The target is a resolvase/invertase-type recombinase catalytic domain-containing protein from Zetaproteobacteria.

Target sequence: MLRPAFTQHLADTLLAGKHVNLISPHGRGRRQTLLDLETLLDDVVVRKIDLKREQNKWQSWLEDTLILSVQVIVIIHNFDVYFRSTIELDLERLSQQNNLTFLCIVEHEITHNVYSVQSIILPL

Starting minibinder: SRDVRRFRRAHKLVVKLYRRPVDAGRITPRQRRRAERAERRYKRALVRVLKRVRDPDAPEEVKRKSRIAKGLSEKAERLQ

Folding the sequences together gives this model.
């Protein structure tokens, strides 16, 4: 595990139902840390979407997740794209669903959050 | 698969344990405890099935059964 203390803290935060923006500049090994994170999320469903690749499907996909009665952590890659896209998604409403927790992956801090969220910087 | 069989079995038990109290319009503390234990096992089995799904869409069987279990659980929660 590349960052054991950080990864455990991130897992604990998500498992507590707290939304997170993970600020991950290029070249910091974010892929390995996200793989390690998933090993700590054994008792919850993890759903992953990459907004550069799946913009047209992610609204329907997320709505399908809402009918499940289990905790779901939604990892959204390239979340910076959301602010440049024409996707009409009520993230404020979705963030209030008791069974959904968002982990949004960005390269730079986001200043226009539509819901309560923790910003965490991937350490060196 | 084994995870699918476990999910189906756990779902049947949840439905069985909630159907009678819901139809009767009343639930005893013993019935509620038993149904809630079965529901926790069902949710663990559901998580295992969902973690094996590579497609972003959940299978239709899983969605249909989830709606049934959720509906019964919600009706039972409203009972005195």

All structures and binding outcomes here are in silico predictions rather than measurements.

The first design puts tyrosine in place of Pro59 and alanine in place of Ser66, both in the binder's third helix. Pro59 has no lasting target contact, while Ser66 grazes the target's Ile67 and Leu68. The pair is computed to be favorable and becomes the running best. Tyr59 just reaches target Arg47, and Ala66 keeps the serine's light contacts. Both substitutions may steady the helix, and alanine suits its nonpolar neighbors.

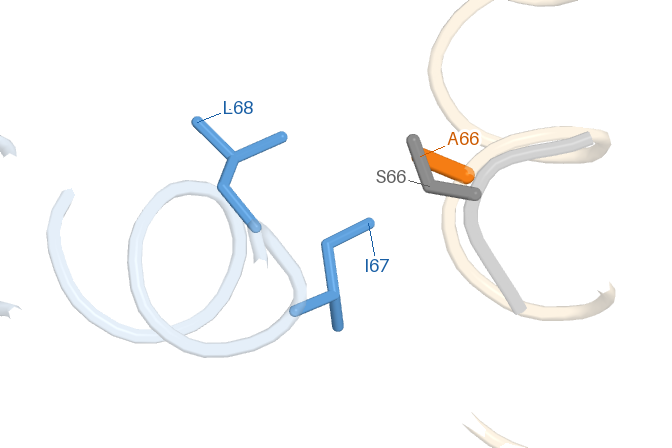
Alanine in place of Ser66 by target Ile67 and Leu68, with the old side chain gray, the new one orange and target residues blue. These views use one predicted model apiece and draw its polar contacts as dashes; some don't hold up in repeat predictions, and the text doesn't count them.

Next come isoleucine in place of Lys43, a second-helix residue lying against target Val70, and lysine in place of Tyr59, which brushes target Arg47. This is computed to be strongly unfavorable, and the model cannot place the binder reliably. Branched isoleucine may fit less well than a flexible lysine, or the new charge at 59 may be repelled by Arg47.

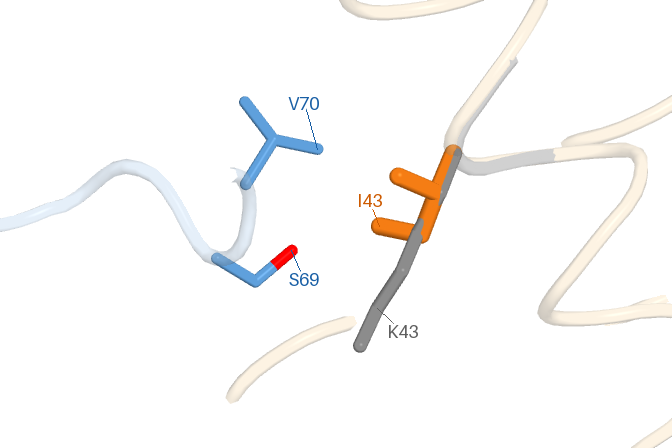
Isoleucine in place of Lys43, overlaid on the earlier pose, with target Ser69 and Val70.

Binder Leu46 rests on target Val70, while binder Lys63 forms a salt bridge with target Asp64 and leans on Ile67. Tyrosine in place of Leu46 with glutamine in place of Lys63 is computed to be very unfavorable, leaving no dependable binding mode. Neutral glutamine cannot keep the salt bridge and tyrosine may crowd Val70, so either could be responsible.

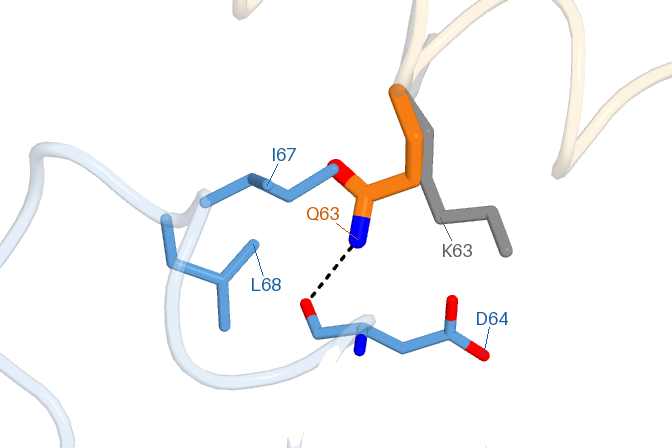
Glutamine in place of Lys63, with target Asp64, Ile67 and Leu68.

Another design has tryptophan in place of Tyr42, which skims target Ser69, and leucine in place of Lys70, which hydrogen-bonds to the backbone of target Leu66. The result is computed to be unfavorable, so neither is kept. Trp42 has no consistent contact, and Leu70 trades the hydrogen bond for packing against target Leu68. Binder Leu50 and Lys51 gain contacts, but Lys43 and Val47 leave target Val70 and Lys51 stops resting on target Asp42. The binder seems to shift into a poorer fit.

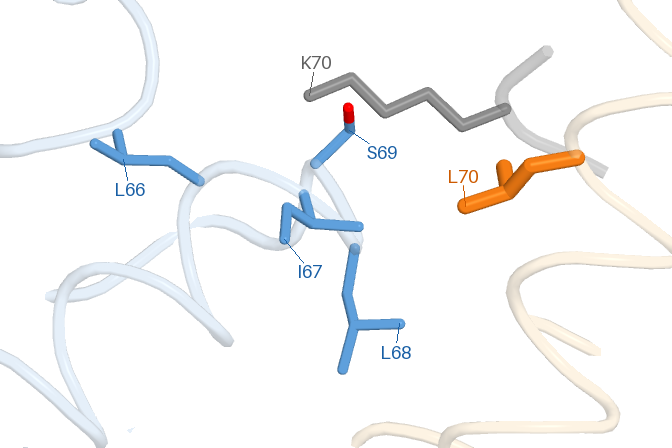
Leucine in place of Lys70, with target Leu66, Ile67, Leu68 and Ser69.

Arginine in place of Lys43, over target Val70, is then paired with tryptophan in place of Ala66, which lightly meets target Ile67 and Leu68. The combination is computed to be heavily unfavorable, and the binder's position becomes uncertain. Arginine preserves the charge, so the likelier problem is a large indole ring in space that held a methyl group.

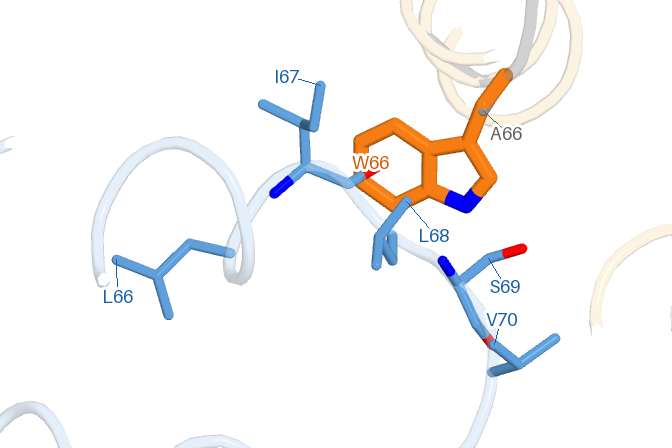
Tryptophan in place of Ala66, superimposed on the earlier pose, with target Leu66 through Val70.

In the binder's second helix, Leu50 sits against target Val45 and Leu68, and Lys51 touches target Asp42 and hydrogen-bonds to the Val44 backbone. Arginine in place of Leu50 with leucine in place of Lys51 is computed to be sharply unfavorable, and no trustworthy complex emerges. The chemistry looks mismatched at both sites, with a charge on a hydrophobic patch and a hydrocarbon where the backbone needs a hydrogen-bond donor.

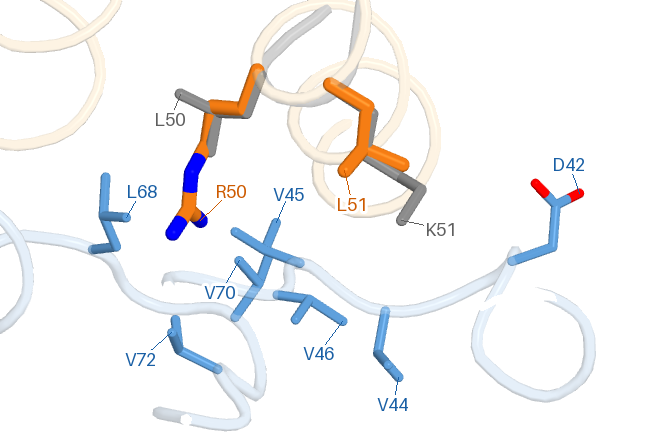
Arginine in place of Leu50 and leucine in place of Lys51, overlaid on the earlier pose, with target Asp42, Val44, Val45, Leu68 and Val70.

The next design carries aspartate in place of Arg6 and leucine in place of Phe7, first-helix positions with no regular target contact. It is computed to be strongly favorable and becomes the running best. Neither new residue engages the target, though binder Ala66 now settles against target Leu68. The contacts do little to explain so large a gain, which may come indirectly from how the binder's helices fit together.

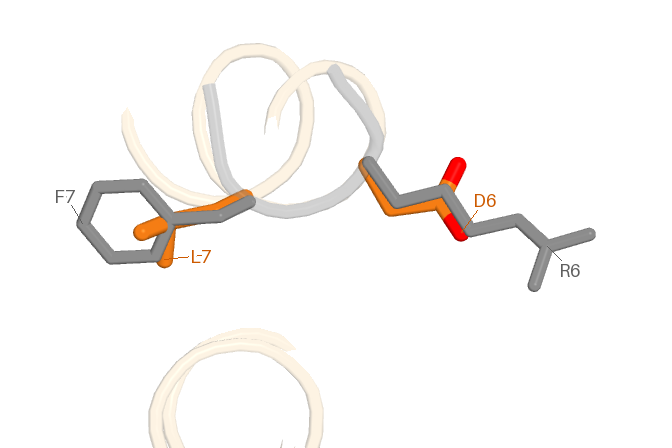
Aspartate in place of Arg6 and leucine in place of Phe7, with no target residue near enough to draw.

Binder Val47 nestles among target Val44, Val45 and Val70, and binder Arg67 lies along target Ile67. With tyrosine in place of Val47 and tryptophan in place of Arg67, the design is computed to be very unfavorable and has no well-defined docking position. Valine's snug site probably lacks room for a ring, although the tryptophan could also interfere.

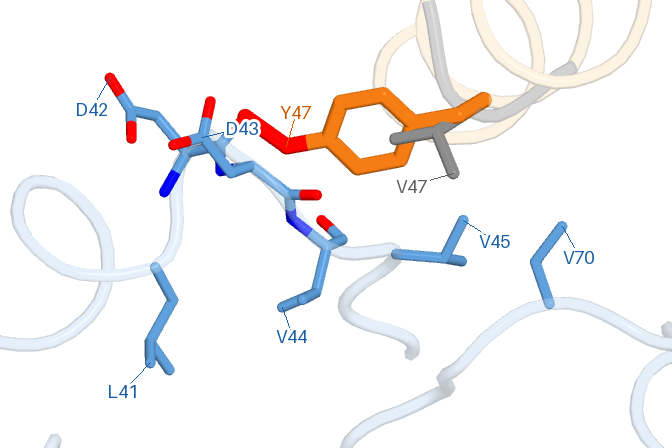
Tyrosine in place of Val47, with target Leu41 through Val45 and Val70.

Arginine in place of Lys43, against target Val70, returns alongside glutamine in place of Arg67, against target Ile67. This is computed to be unfavorable, and the running best stands. Arg43 still covers Val70, but Gln67 only grazes Ile67. Binder Lys70 also loses its contact with Ile67, while Val47 gains target Asp43. Thinner coverage of Ile67 may contribute, as may the bulkier head group at 43.

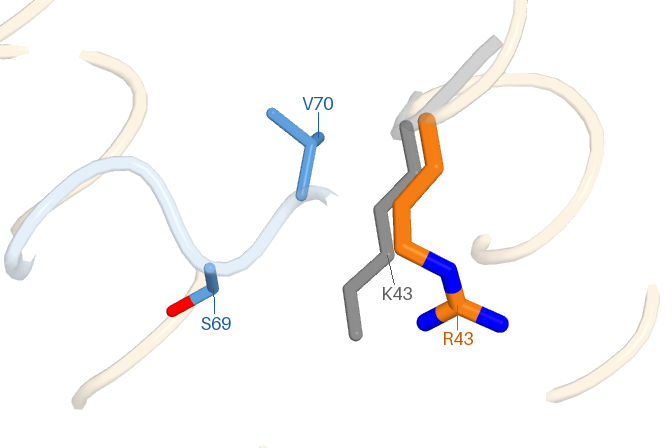
Arginine in place of Lys43, with target Ser69 and Val70.

The following substitutions are leucine in place of Ala66, which rests on target Leu68, and aspartate in place of Ala69, which makes no lasting contact. Together they are computed to be severely unfavorable, with no reliable placement of the binder. Position 66 again looks short of room, though aspartate may also weaken the third helix.

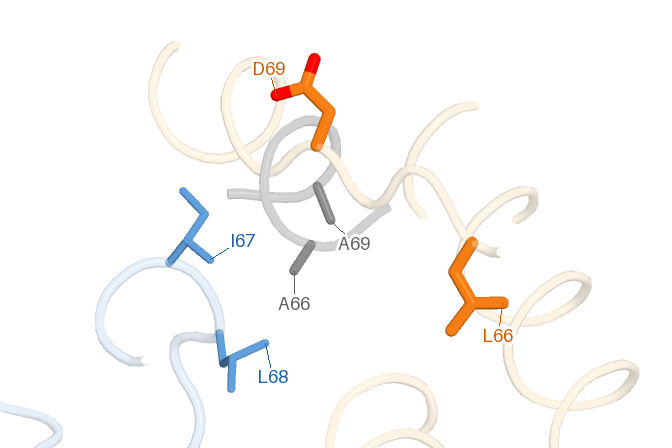
Leucine in place of Ala66 and aspartate in place of Ala69, laid over the earlier pose, with target Ile67 and Leu68.

Alanine in place of Leu46, which contacts target Val70, is tried with leucine in place of Tyr59, which brushes target Arg47, Thr65 and Leu68. The outcome is computed to be strongly unfavorable. Neither new residue holds a target contact, and binder Lys70 leaves target Ile67. Both side chains are shorter, so lost reach at either site could explain it.

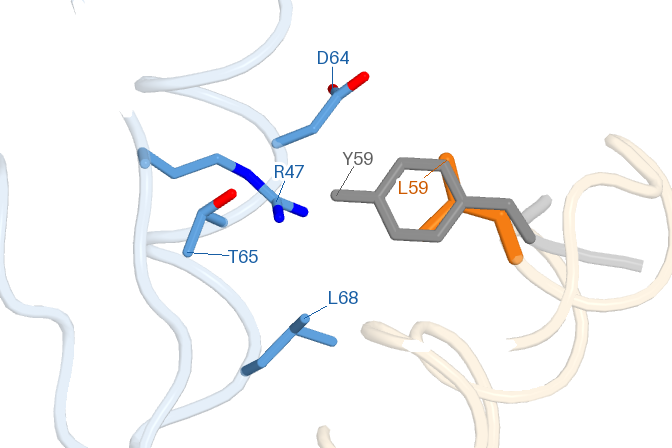
Leucine in place of Tyr59, with target Arg47, Asp64, Thr65 and Leu68.

Alanine in place of Leu46, beside target Val70, appears again, now with asparagine in place of Arg54, a loop residue that does not engage the target. This design is computed to be favorable and becomes the running best. Ala46 only skims Val70, and Asn54 stays clear. Binder Tyr59 now touches and hydrogen-bonds to target Asp64, and Val47 gains target Asp43, although Lys70 loses target Ile67. Since alanine is tolerated here, the previous setback probably owes more to removing Tyr59.

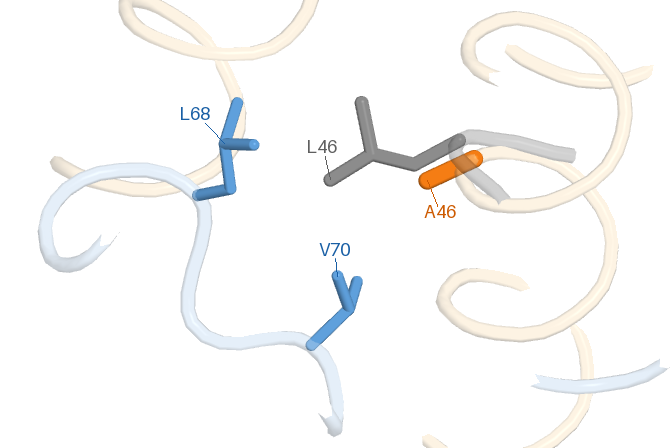
Alanine in place of Leu46, with target Leu68 and Val70.

Then comes tyrosine in place of Asp3, which has no regular target contact, with valine in place of Arg67, which lies on target Ile67. The pair is computed to be favorable and is carried forward as the running best. Tyr3 stays off the target, and Val67 touches Ile67 only lightly. Binder Arg52 gains a salt bridge to target Asp42 and Lys63 reaches target Leu68, while Tyr59 keeps only its hydrogen bond to Asp64. The benefit may be indirect, and close packing at binder position 67 appears dispensable.

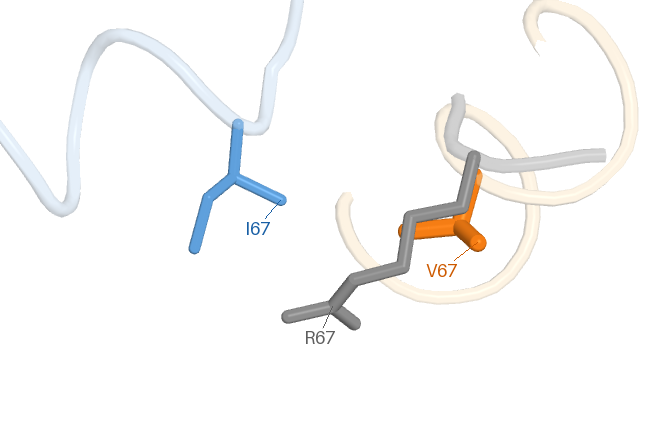
Valine in place of Arg67, with target Ile67.

Binder Leu50 covers target Val45 and Leu68, and binder Ala66 meets the same leucine. Tryptophan in place of Leu50 with methionine in place of Ala66 is computed to be heavily unfavorable. Both retain their partners, and Met66 adds target Val70. However, binder Tyr59 and Val62 lose Leu68, and Tyr59's hydrogen bond to target Asp64 disappears. The added bulk plausibly props the third helix away from the target.

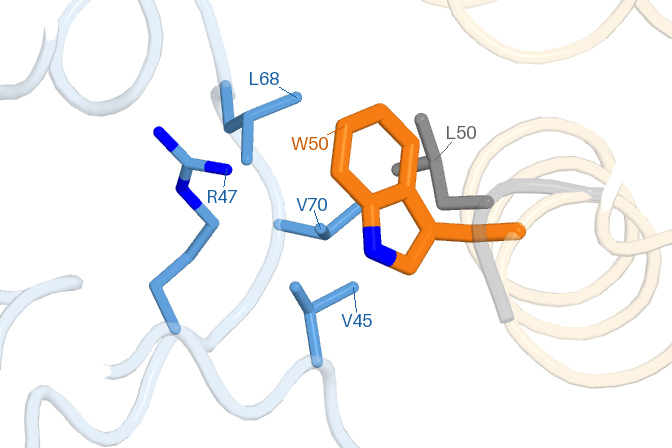
Tryptophan in place of Leu50, with target Val45, Arg47, Leu68 and Val70.

Tryptophan in place of Lys51 is combined with methionine in place of Tyr59. The lysine touches target Asp42 and hydrogen-bonds to the backbone of Leu41 and Val44, while the tyrosine bonds to target Asp64 and rests on Leu68. The design is computed to be very unfavorable, and the model finds no convincing arrangement. Neither replacement is likely to reproduce those hydrogen bonds.

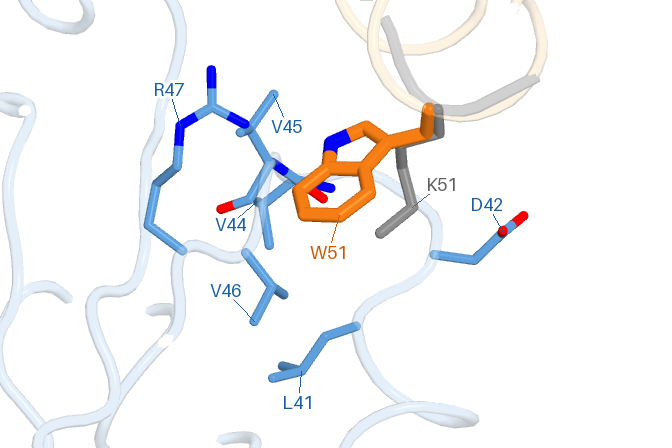
Tryptophan in place of Lys51, superimposed on the earlier pose, with target Leu41, Asp42, Val44, Val45, Val46 and Arg47.

Binder Lys43 now hydrogen-bonds to the backbone of target Ser69 as well as covering Val70, and Ala66 sits on target Leu68. Glutamine in place of Lys43 with serine in place of Ala66 is computed to be strongly unfavorable. Gln43 keeps Val70 but lacks the hydrogen bond, while Ser66 still touches Leu68 and bonds to its backbone. Binder Val47, Tyr59 and Val62 lose interactions with target Asp43, Asp64 and Leu68, respectively. The serine's new bond apparently cannot offset these losses.

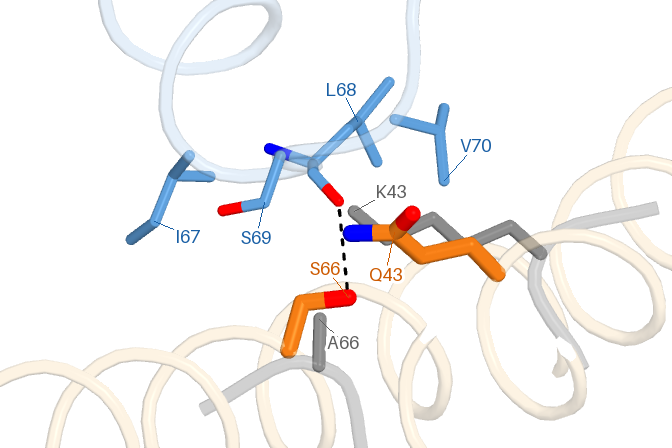
Serine in place of Ala66 and glutamine in place of Lys43, with target Ile67, Leu68, Ser69 and Val70.

Serine in place of Ala46, which grazes target Val70, is paired with threonine in place of Arg52, the salt-bridge partner of target Asp42. This is computed to be unfavorable and is not kept. Ser46 makes the same light contact, but Thr52 no longer engages the target, and binder Lys51 loses its hydrogen bond to target Leu41. A looser hold on this target loop is the likely cost.

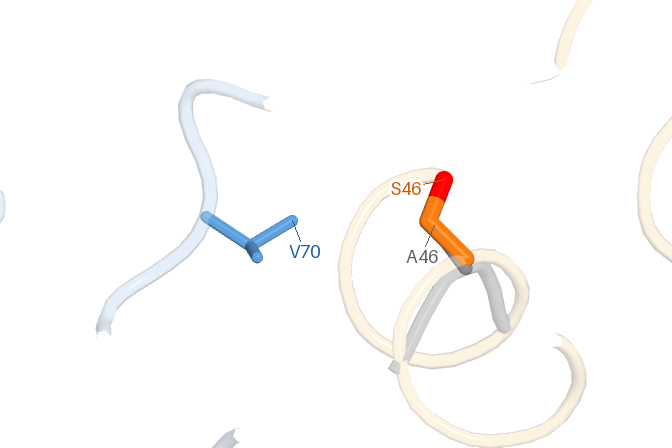
Serine in place of Ala46, with target Val70.

The overall best is therefore the design that introduced Tyr3 and Val67, which also carries Asp6, Leu7, Ala46, Asn54, Tyr59 and Ala66. It is computed to be far more favorable than the start, with a confidently predicted interface.

Final minibinder: SRYVRDLRRAHKLVVKLYRRPVDAGRITPRQRRRAERAERRYKRAAVRVLKRVNDPDAYEEVKRKAVIAKGLSEKAERLQ

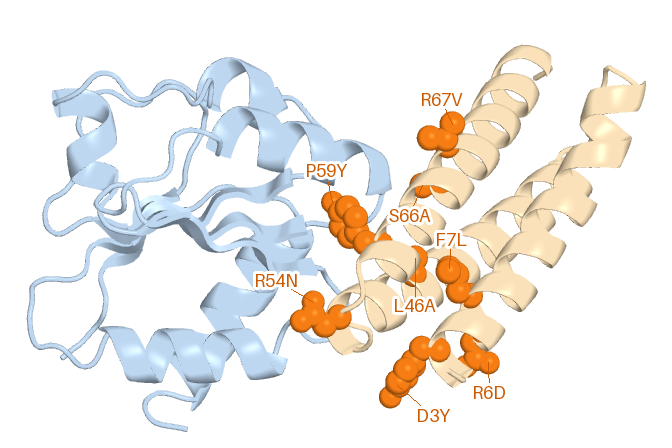
The final complex, with the target pale blue, the binder pale orange and side chains that differ from the start as orange spheres.

For this target, the predictions favor compact nonpolar side chains over the patch formed by its Val45, Leu68 and Val70. On the binder, that means Val47, Leu50, Val62 and a small Ala66, with alanine sufficient at 46. Around this core they favor long side chains that donate hydrogen bonds. Binder Lys43 reaches the target's Ser69 backbone and Lys51 its Leu41 and Val44 backbone, Arg52 pairs with target Asp42, and Tyr59 and Lys63 share target Asp64 while also touching Leu68.

The predictions argue against extra bulk at binder positions 47, 50 and 66, a charge at 50, and replacing the donors at 43, 51, 52, 59 or 63. Because substitutions came in pairs, each single-position preference remains an inference. Positions away from the interface also deserve attention, since the largest predicted gain comes from two that make no direct contact.